Q: Which surface of the target does the binder cover? The target is a DUF4242 domain-containing protein from Mycolicibacterium brumae, possibly just one domain of it, and the binder is a nanobody.

Target sequence: MTATSYFLVEWYGPELLDRPLDEAVAILDGAASRGTDPVRLMMAVSAPADEVIYGVFAAESGAAVRRVCLSAGCPPDRMVNDIDARVVGAPC

Starting nanobody: DVQLVESGGGLVQPGGSLRLSCAASGRTSGLPVMGWFRQAPGKAREFVVAISRGGDTLDAVSLEGRFTISRDNAKNTVYLQINSLRPEDTAVYYCASYGYLVEGGIHSPGALSYWGQGTLVTVSS

Predicted complex (target, then binder):
Amino acid sequence: MTATSYFLVEWYGPELLDRPLDEAVAILDGAASRGTDPVRLMMAVSAPADEVIYGVFAAESGAAVRRVCLSAGCPPDRMVNDIDARVVGAPC
Amino acid sequence: DVQLVESGGGLVQPGGSLRLSCAASGRTSGLPVMGWFRQAPGKAREFVVAISRGGDTLDAVSLEGRFTISRDNAKNTVYLQINSLRPEDTAVYYCASYGYLVEGGIHSPGALSYWGQGTLVTVSS
Repeated sequence: MTATSYFLVEWYGPELLDRPLDEAVAILDGAASRGTDPVRLMMAVSAPADEVIYGVFAAESGAAVRRVCLSAGCPPDRMVNDIDARVVGAPC
Repeated sequence: DVQLVESGGGLVQPGGSLRLSCAASGRTSGLPVMGWFRQAPGKAREFVVAISRGGDTLDAVSLEGRFTISRDNAKNTVYLQINSLRPEDTAVYYCASYGYLVEGGIHSPGALSYWGQGTLVTVSS
């Protein structure tokens, strides 16, 4: 994990919110699998009241995340590099 | 609806260069990604290059960096600069645009929202 960082991606737009979140996850995950970059989608969050979808990615660079998102047809509207994240309350 | 009109195709010699243009009109506010495909005689359409509204690019690895895409968002136009042309680059070049979330990826011709009519590039001595 020493070369891996986390990235927060934001997508804005009502067109994205009309799609089920599971469909967006599947398309993004498929794009990551087809690419040559070691990119993994860790979490996706839909916040429809704010008209935004968030994605947390693990990757070696922000450029790799941008390429995966572009290949999925949803280039980031905003990306925050090198975020810190914790999953809390994992199932027992 | 979106209309895409390509221009700039023609006959060029090997080693030459050519610049293609694609102008988008209609409902262009939802074009996060635009790109180029090509179809050589007797072959399937293949992905060449794409560019996002923000300027990020993705190109086919096999093209060895000879193809450069750029985008003028104010004119809703993308450009394809083709350098060091080879006879195997002979094809009809199609402009394409994508909606959000492309199943199978933007390199898949079956997933595209809009296509242009194509412009022929012939590379011949």

A: It covers helices and adjoining loops. On the target, Leu16, Ala24, Ile27 and Cys74 offer a nonpolar patch to CDR3, while Leu70 and Pro75 meet CDR1 and CDR2, with Arg66 nearby. Numbering is sequential along each chain, without an antibody scheme. Every structure and every effect on binding described here is computed rather than measured.

Q: Each mutant is built on the baseline, the best design so far, and compared with it. What does S52I/L101V do?

A: Predicted binding is much weaker, so the baseline stays. Binder Leu101 normally reaches target Leu16, Arg19, Ala24, Ile27 and Cys74, and the shorter valine may not span that patch. Isoleucine could also crowd target Pro75, where Ser52 rests. The mutant has no reliable pose to settle the matter.

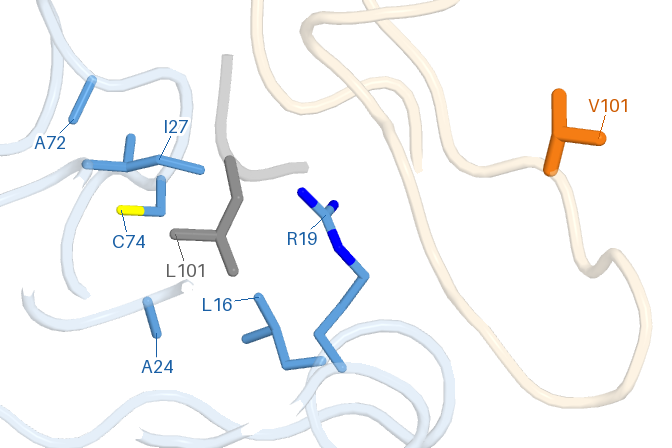
L101V, laid onto the baseline pose near target Leu16, Ala24 and Ile27, with the old side chain gray, the new one orange and target residues blue. Each close-up shows one of several predicted models, with close polar atoms joined by dashes; a bond that most other predictions lack is treated as absent in the text.

Q: And S52D/D56E/G105D?

A: This is predicted to be strongly deleterious, and its placement is uncertain. Asp56 in CDR2 forms a salt bridge with target Arg66, and glutamate keeps the charge but changes the reach. The aspartates add charge beside target Pro75 and where binder Gly105 grazes target Arg34 and Ser71. Any of these could be responsible.

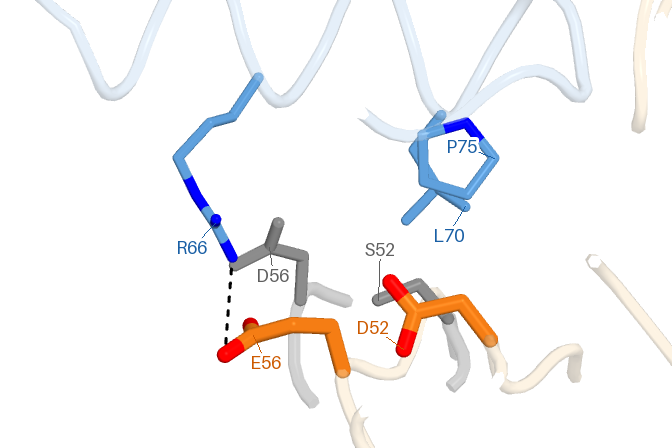
D56E and S52D with target Arg66, Leu70 and Pro75.

Q: How does S52K/D56S fare?

A: Far weaker binding is predicted. Serine cannot replace the salt bridge to target Arg66, and lysine brings a long, positive side chain to the spot beside target Pro75. Both are plausible costs, though no dependable pose emerges.

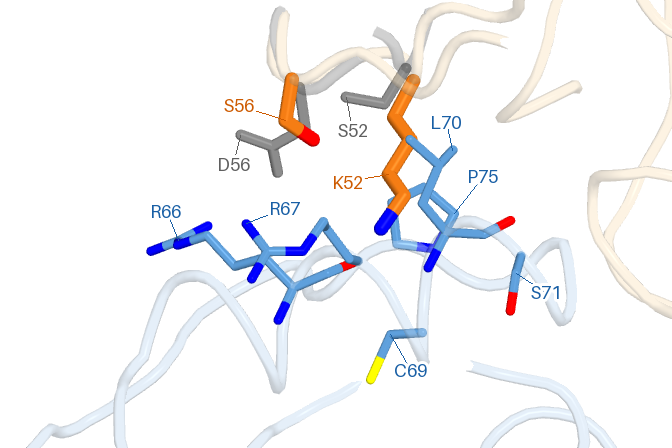
S52K and D56S, laid onto the baseline pose near target Arg66, Leu70 and Pro75.

Q: What about T57F/L101Q/G105E?

A: The prediction is sharply deleterious, with no trustworthy arrangement of the complex. Glutamine puts a polar amide where binder Leu101 meets the target's nonpolar patch, a likely mismatch. The other changes enlarge Thr57 and Gly105, which only skim the target, so the blame cannot be assigned.

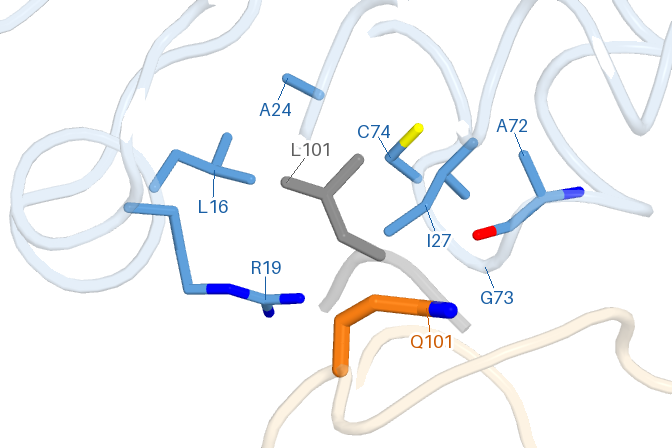
L101Q, laid onto the baseline pose near target Leu16, Ala24, Ile27 and Cys74.

Q: What happens with Y100F/G105L?

A: Predicted binding is weaker, and the docking becomes uncertain. Tyr100 in CDR3 lies against target Glu15, Leu16 and Cys74, with a backbone hydrogen bond to Arg19. Phenylalanine keeps the ring and drops only the hydroxyl. That loss may matter, or leucine may restrict a loop conformation that Gly105 allows.

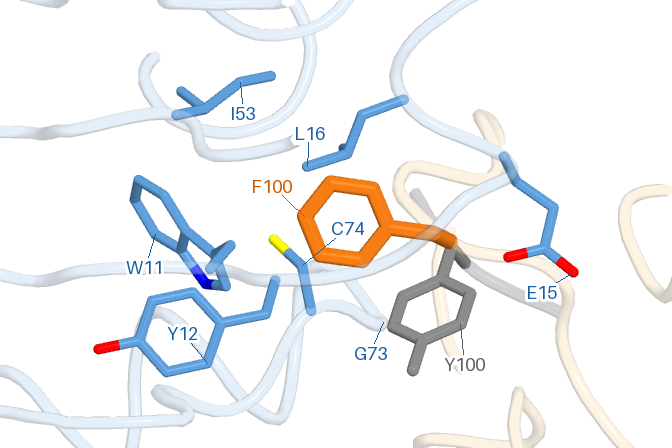
Y100F with target Glu15, Leu16 and Cys74.

Q: And E103T/G105R?

A: The pair is predicted to be highly deleterious. Binder Glu103 leans on target Ile27, and threonine shortens it. Arginine at 105 would place bulk and positive charge near target Arg34. Repulsion is conceivable, but there is no firm pose in which to check it.

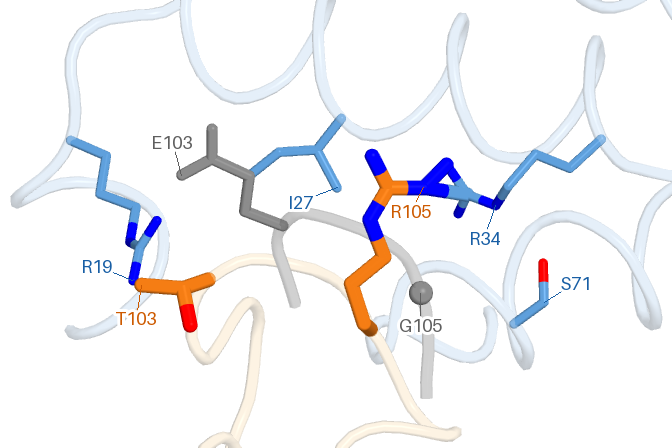
G105R and E103T with target Ile27, Arg34 and Ser71.

Q: What does V33F/G104A give?

A: Weaker predicted binding, without a settled pose. Val33 in CDR1 fits against target Leu70, Gly73 and Pro75, where a phenyl ring may be too large. Binder Gly104 only brushes target Arg34, but even alanine could limit how CDR3 bends.

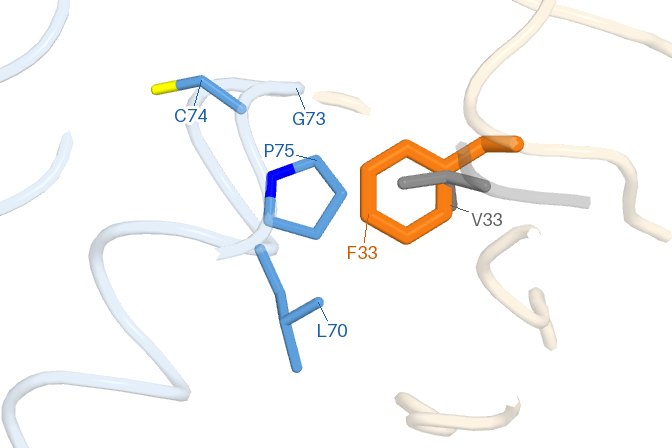
V33F with target Leu70, Gly73 and Pro75.

Q: How about T57L/Y100H?

A: Predicted binding falls a long way. Histidine is smaller and more polar than tyrosine, so it may cover target Leu16 and Cys74 less well. Leucine replaces binder Thr57, which hardly reaches target Leu70. The new contacts cannot be established.

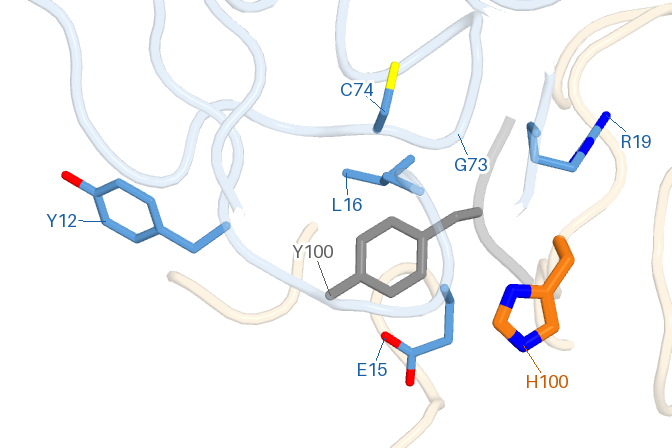
Y100H, laid onto the baseline pose near target Glu15, Leu16 and Cys74.

Q: What is the effect of L58M/G105P?

A: It is predicted to be severely deleterious, leaving the binder's position unclear. Leu58 in CDR2 sits on target Leu70 and Ser71, and methionine is a fairly mild substitute. Proline greatly restricts the backbone at 105. Every replacement of Gly105 so far accompanies a loss, which hints that CDR3 needs glycine there, though none is tested alone.

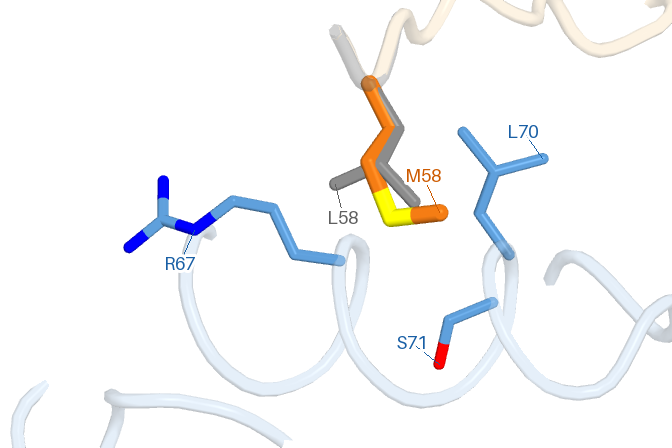
L58M, laid onto the baseline pose near target Arg67, Leu70 and Ser71.

Q: And T57P/Y100S?

A: Much weaker binding is expected, and no convincing pose is found. Serine removes the ring that meets target Glu15, Leu16 and Cys74. Proline at 57 could also distort CDR2 right beside Asp56, the partner of target Arg66.

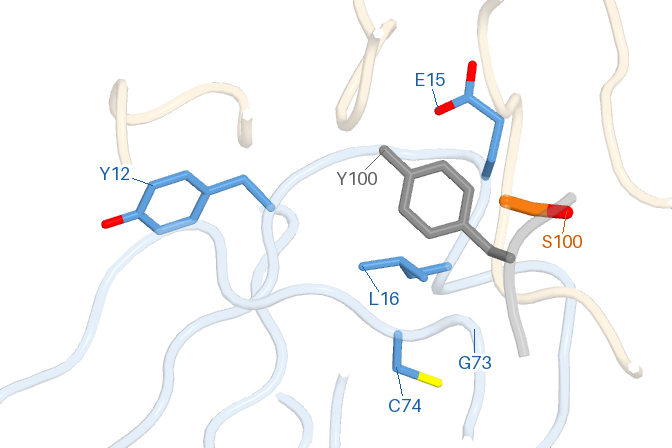
Y100S with target Glu15, Leu16 and Cys74.

Q: What comes of L58Y/V102A/I106R?

A: A large drop in predicted binding. Binder Val102 contacts target Ala72 and Gly73, and binder Leu58 and Ile106 both contact target Leu70 and Ser71. The mutant shrinks the first and makes the others larger and more polar. That probably spoils the fit along this helix end, although the resulting geometry is unresolved.

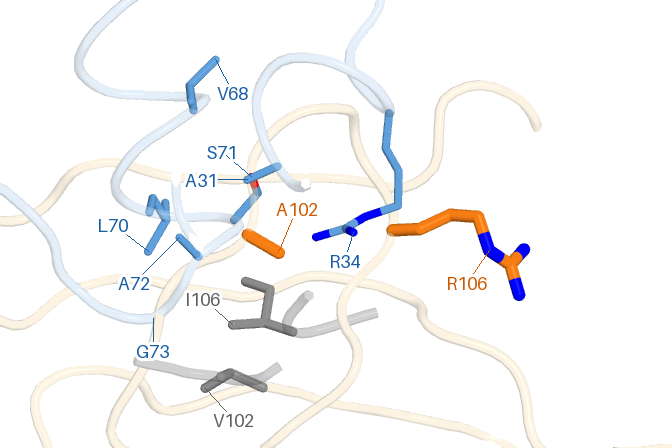
V102A and I106R, laid onto the baseline pose near target Leu70, Ser71, Ala72 and Gly73.

Q: How does V102N/I106A compare?

A: It is predicted to be very deleterious, with no credible placement. Binder Val102 and Ile106 make backbone-to-backbone hydrogen bonds with target Ala72 and Ser71, respectively. Asparagine and alanine could in principle keep these, so the branched nonpolar side chains may be what holds the backbone in position.

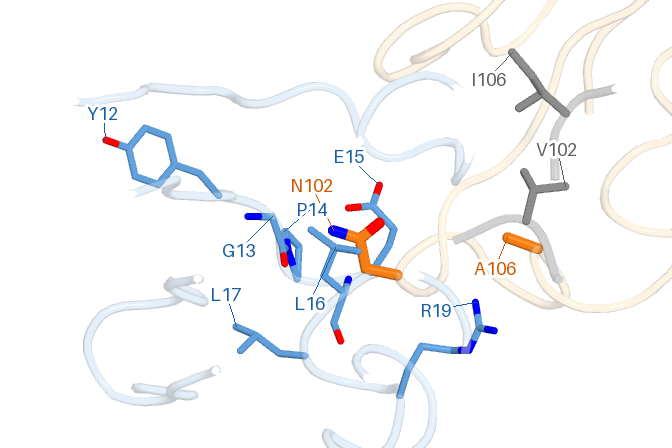
V102N and I106A, with target residues including Tyr12, Glu15, Leu16 and Arg19.

Q: What about G30N/E103P?

A: This mutant is predicted to be beneficial and becomes the baseline. Gly30 in CDR1 has no lasting target contact, whereas Asn30 hydrogen-bonds to target Glu15. Pro103 keeps the contact with target Ile27, offering a nonpolar ring in place of a charged side chain and perhaps stiffening CDR3. Binder Leu58 also gains contact with target Arg67. Either change could supply the gain.

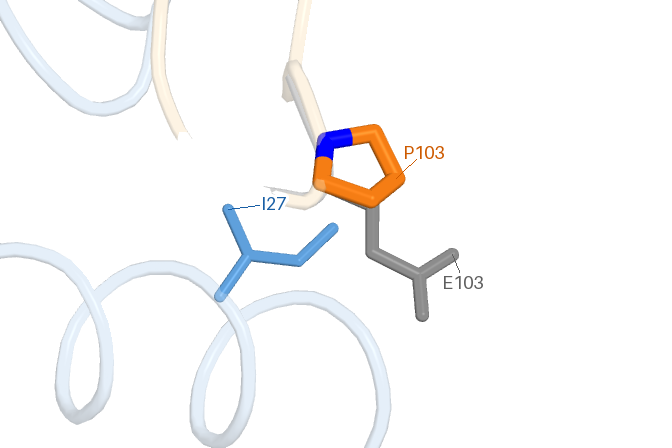
E103P with target Ile27.

Q: And S52D/Y100P?

A: Predicted binding is weaker, so neither change is kept. Asp52 still meets target Pro75. Pro100 retains target Leu16 and the backbone hydrogen bond to Arg19, but loses the tyrosine's contacts with Gly13, Glu15 and Cys74, including a backbone hydrogen bond to Glu15. Binder Leu101 also loses its backbone bond to target Gly73. These losses point toward position 100 without isolating it.

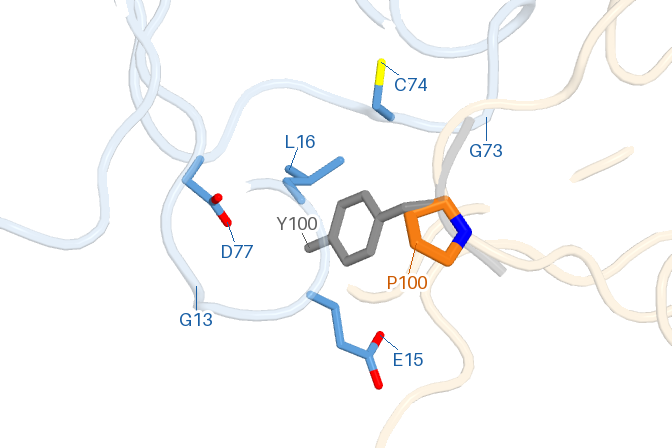
Y100P with target Gly13, Glu15, Leu16 and Cys74.

Q: What does I106V/H107D/L112P do?

A: Stronger binding is predicted, and all three changes enter the baseline. Val106 keeps the packing and backbone bond with target Ser71 but gives up Leu70. Asp107 loses the histidine's faint touch on Ser71, and position 112 has no steady target contact before or after. Binder Val102 gains packing on target Ala72, while Tyr100 loses target Gly13. These small shifts do not clearly explain the gain.

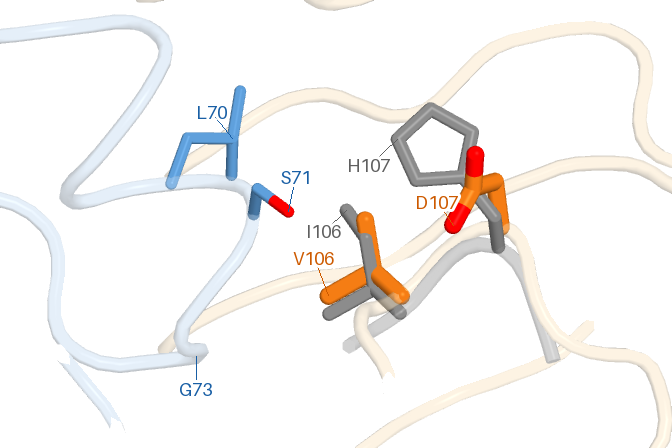
I106V and H107D with target Leu70, Ser71 and Gly73.

Q: How does Y100P/V102P fare?

A: Predicted binding is far weaker, and the pose is no longer reliable. The tyrosine ring that meets target Glu15, Leu16 and Cys74 is gone. Proline also lacks a backbone amide hydrogen, so at 102 it may break the bond to target Ala72.

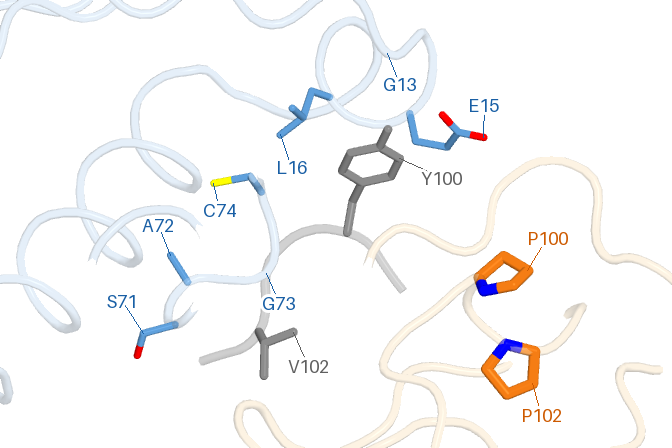
Y100P and V102P, laid onto the baseline pose near target Leu16, Ala72 and Cys74.

Q: And N30W/Y100D?

A: The combination is predicted to be strongly deleterious. Tryptophan replaces the asparagine that hydrogen-bonds to target Glu15, while aspartate exchanges the ring at 100 for a negative charge near that same glutamate. Lost packing and repulsion are reasonable guesses, as the complex cannot be placed with confidence.

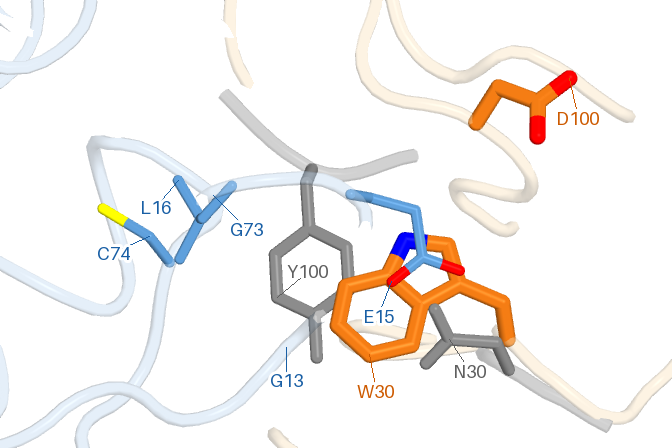
Y100D and N30W, laid onto the baseline pose near target Glu15, Leu16 and Cys74.

Q: What happens with G54S/G99I?

A: It is predicted to be beneficial, and both changes join the baseline. Ser54 in CDR2 newly brushes target Pro76, and Ile99 in CDR3 only grazes target Gly73, as the glycine does. The clearer gains lie elsewhere: binder Ser29 hydrogen-bonds to target Glu15, Asn30 packs against it, and Tyr100 regains target Gly13. Replacing the glycines may help by steadying the loops.

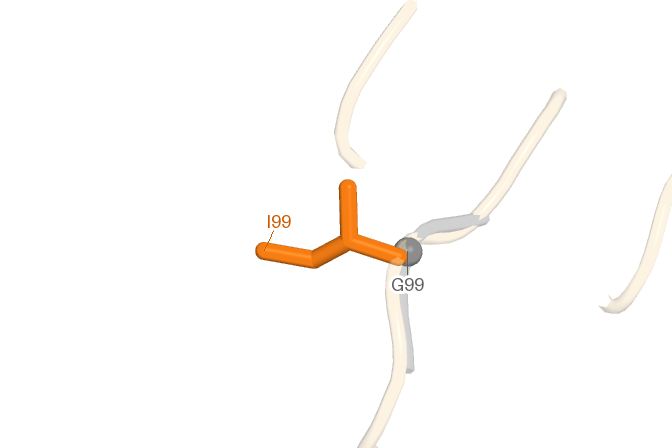
G99I, with no target residue near enough to be drawn.

Q: What about N30G/P103S/S108N?

A: Binding is predicted to weaken, so the baseline stands. Gly30 scarcely reaches target Glu15, and binder Ser29 loses its hydrogen bond there. Ser103 keeps only a trace of the proline's contact with target Ile27 and lacks its backbone hydrogen bond to Arg34. Position 108 makes no steady contact either way. Binder Val33 gains target Gly73, apparently too little to compensate.

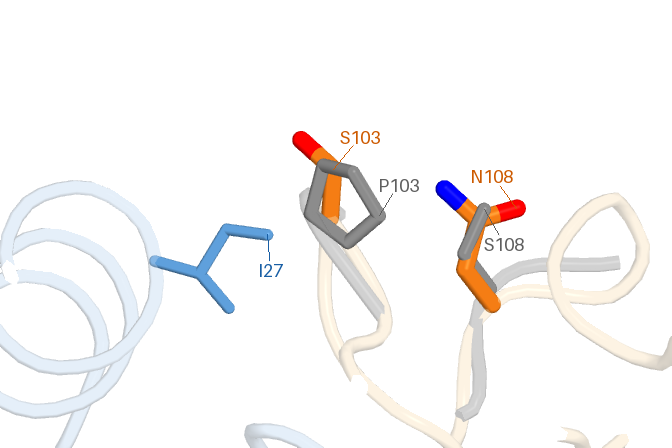
P103S and S108N with target Ile27.

Q: Which design is best overall?

A: The one carrying G30N/G54S/G99I/E103P/I106V/H107D/L112P. Its predicted binding is much stronger than that of the starting nanobody, and its interface is modelled with confidence.

Final sequence: DVQLVESGGGLVQPGGSLRLSCAASGRTSNLPVMGWFRQAPGKAREFVVAISRSGDTLDAVSLEGRFTISRDNAKNTVYLQINSLRPEDTAVYYCASYIYLVPGGVDSPGAPSYWGQGTLVTVSS

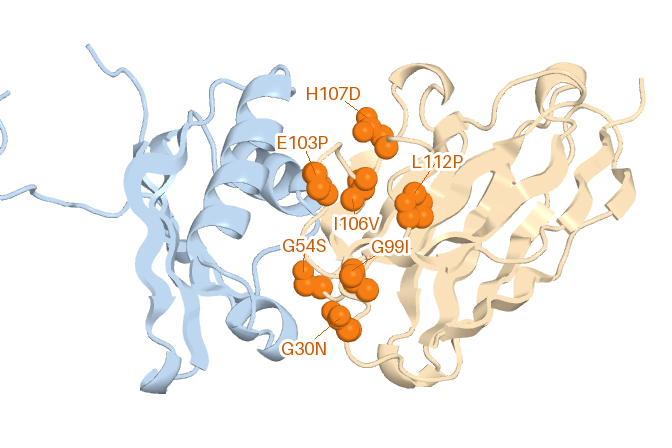
The whole final complex, with the target pale blue, the binder pale orange and side chains that differ from the start as orange spheres.

Q: What does this target want from a binder?

A: The predictions favor a largely nonpolar CDR3 anchored by backbone hydrogen bonds. Tyrosine at 100 covers target Gly13, Leu16 and Cys74, and leucine at 101 spans the patch around Leu16, Ala24 and Ile27. Proline suits 103, against target Ile27. Compact, branched valines at 102 and 106 accompany the backbone bonds to target Ala72 and Ser71.

Around that core, they favor small polar residues at 29 and 30 facing target Glu15, and aspartate at 56 for target Arg66. Binder Pro32, Val33 and Ser52 provide modest side chains against target Pro75, with Leu58 on target Leu70. Serine at 54 and isoleucine at 99 may help indirectly.

They disfavor replacing Tyr100, shortening Leu101 or making it polar, adding bulk at 33, adding bulk or charge at 52, and disturbing Asp56, Val102, Gly104 or Gly105. Every mutant combines changes, so each preference for a single position remains an inference.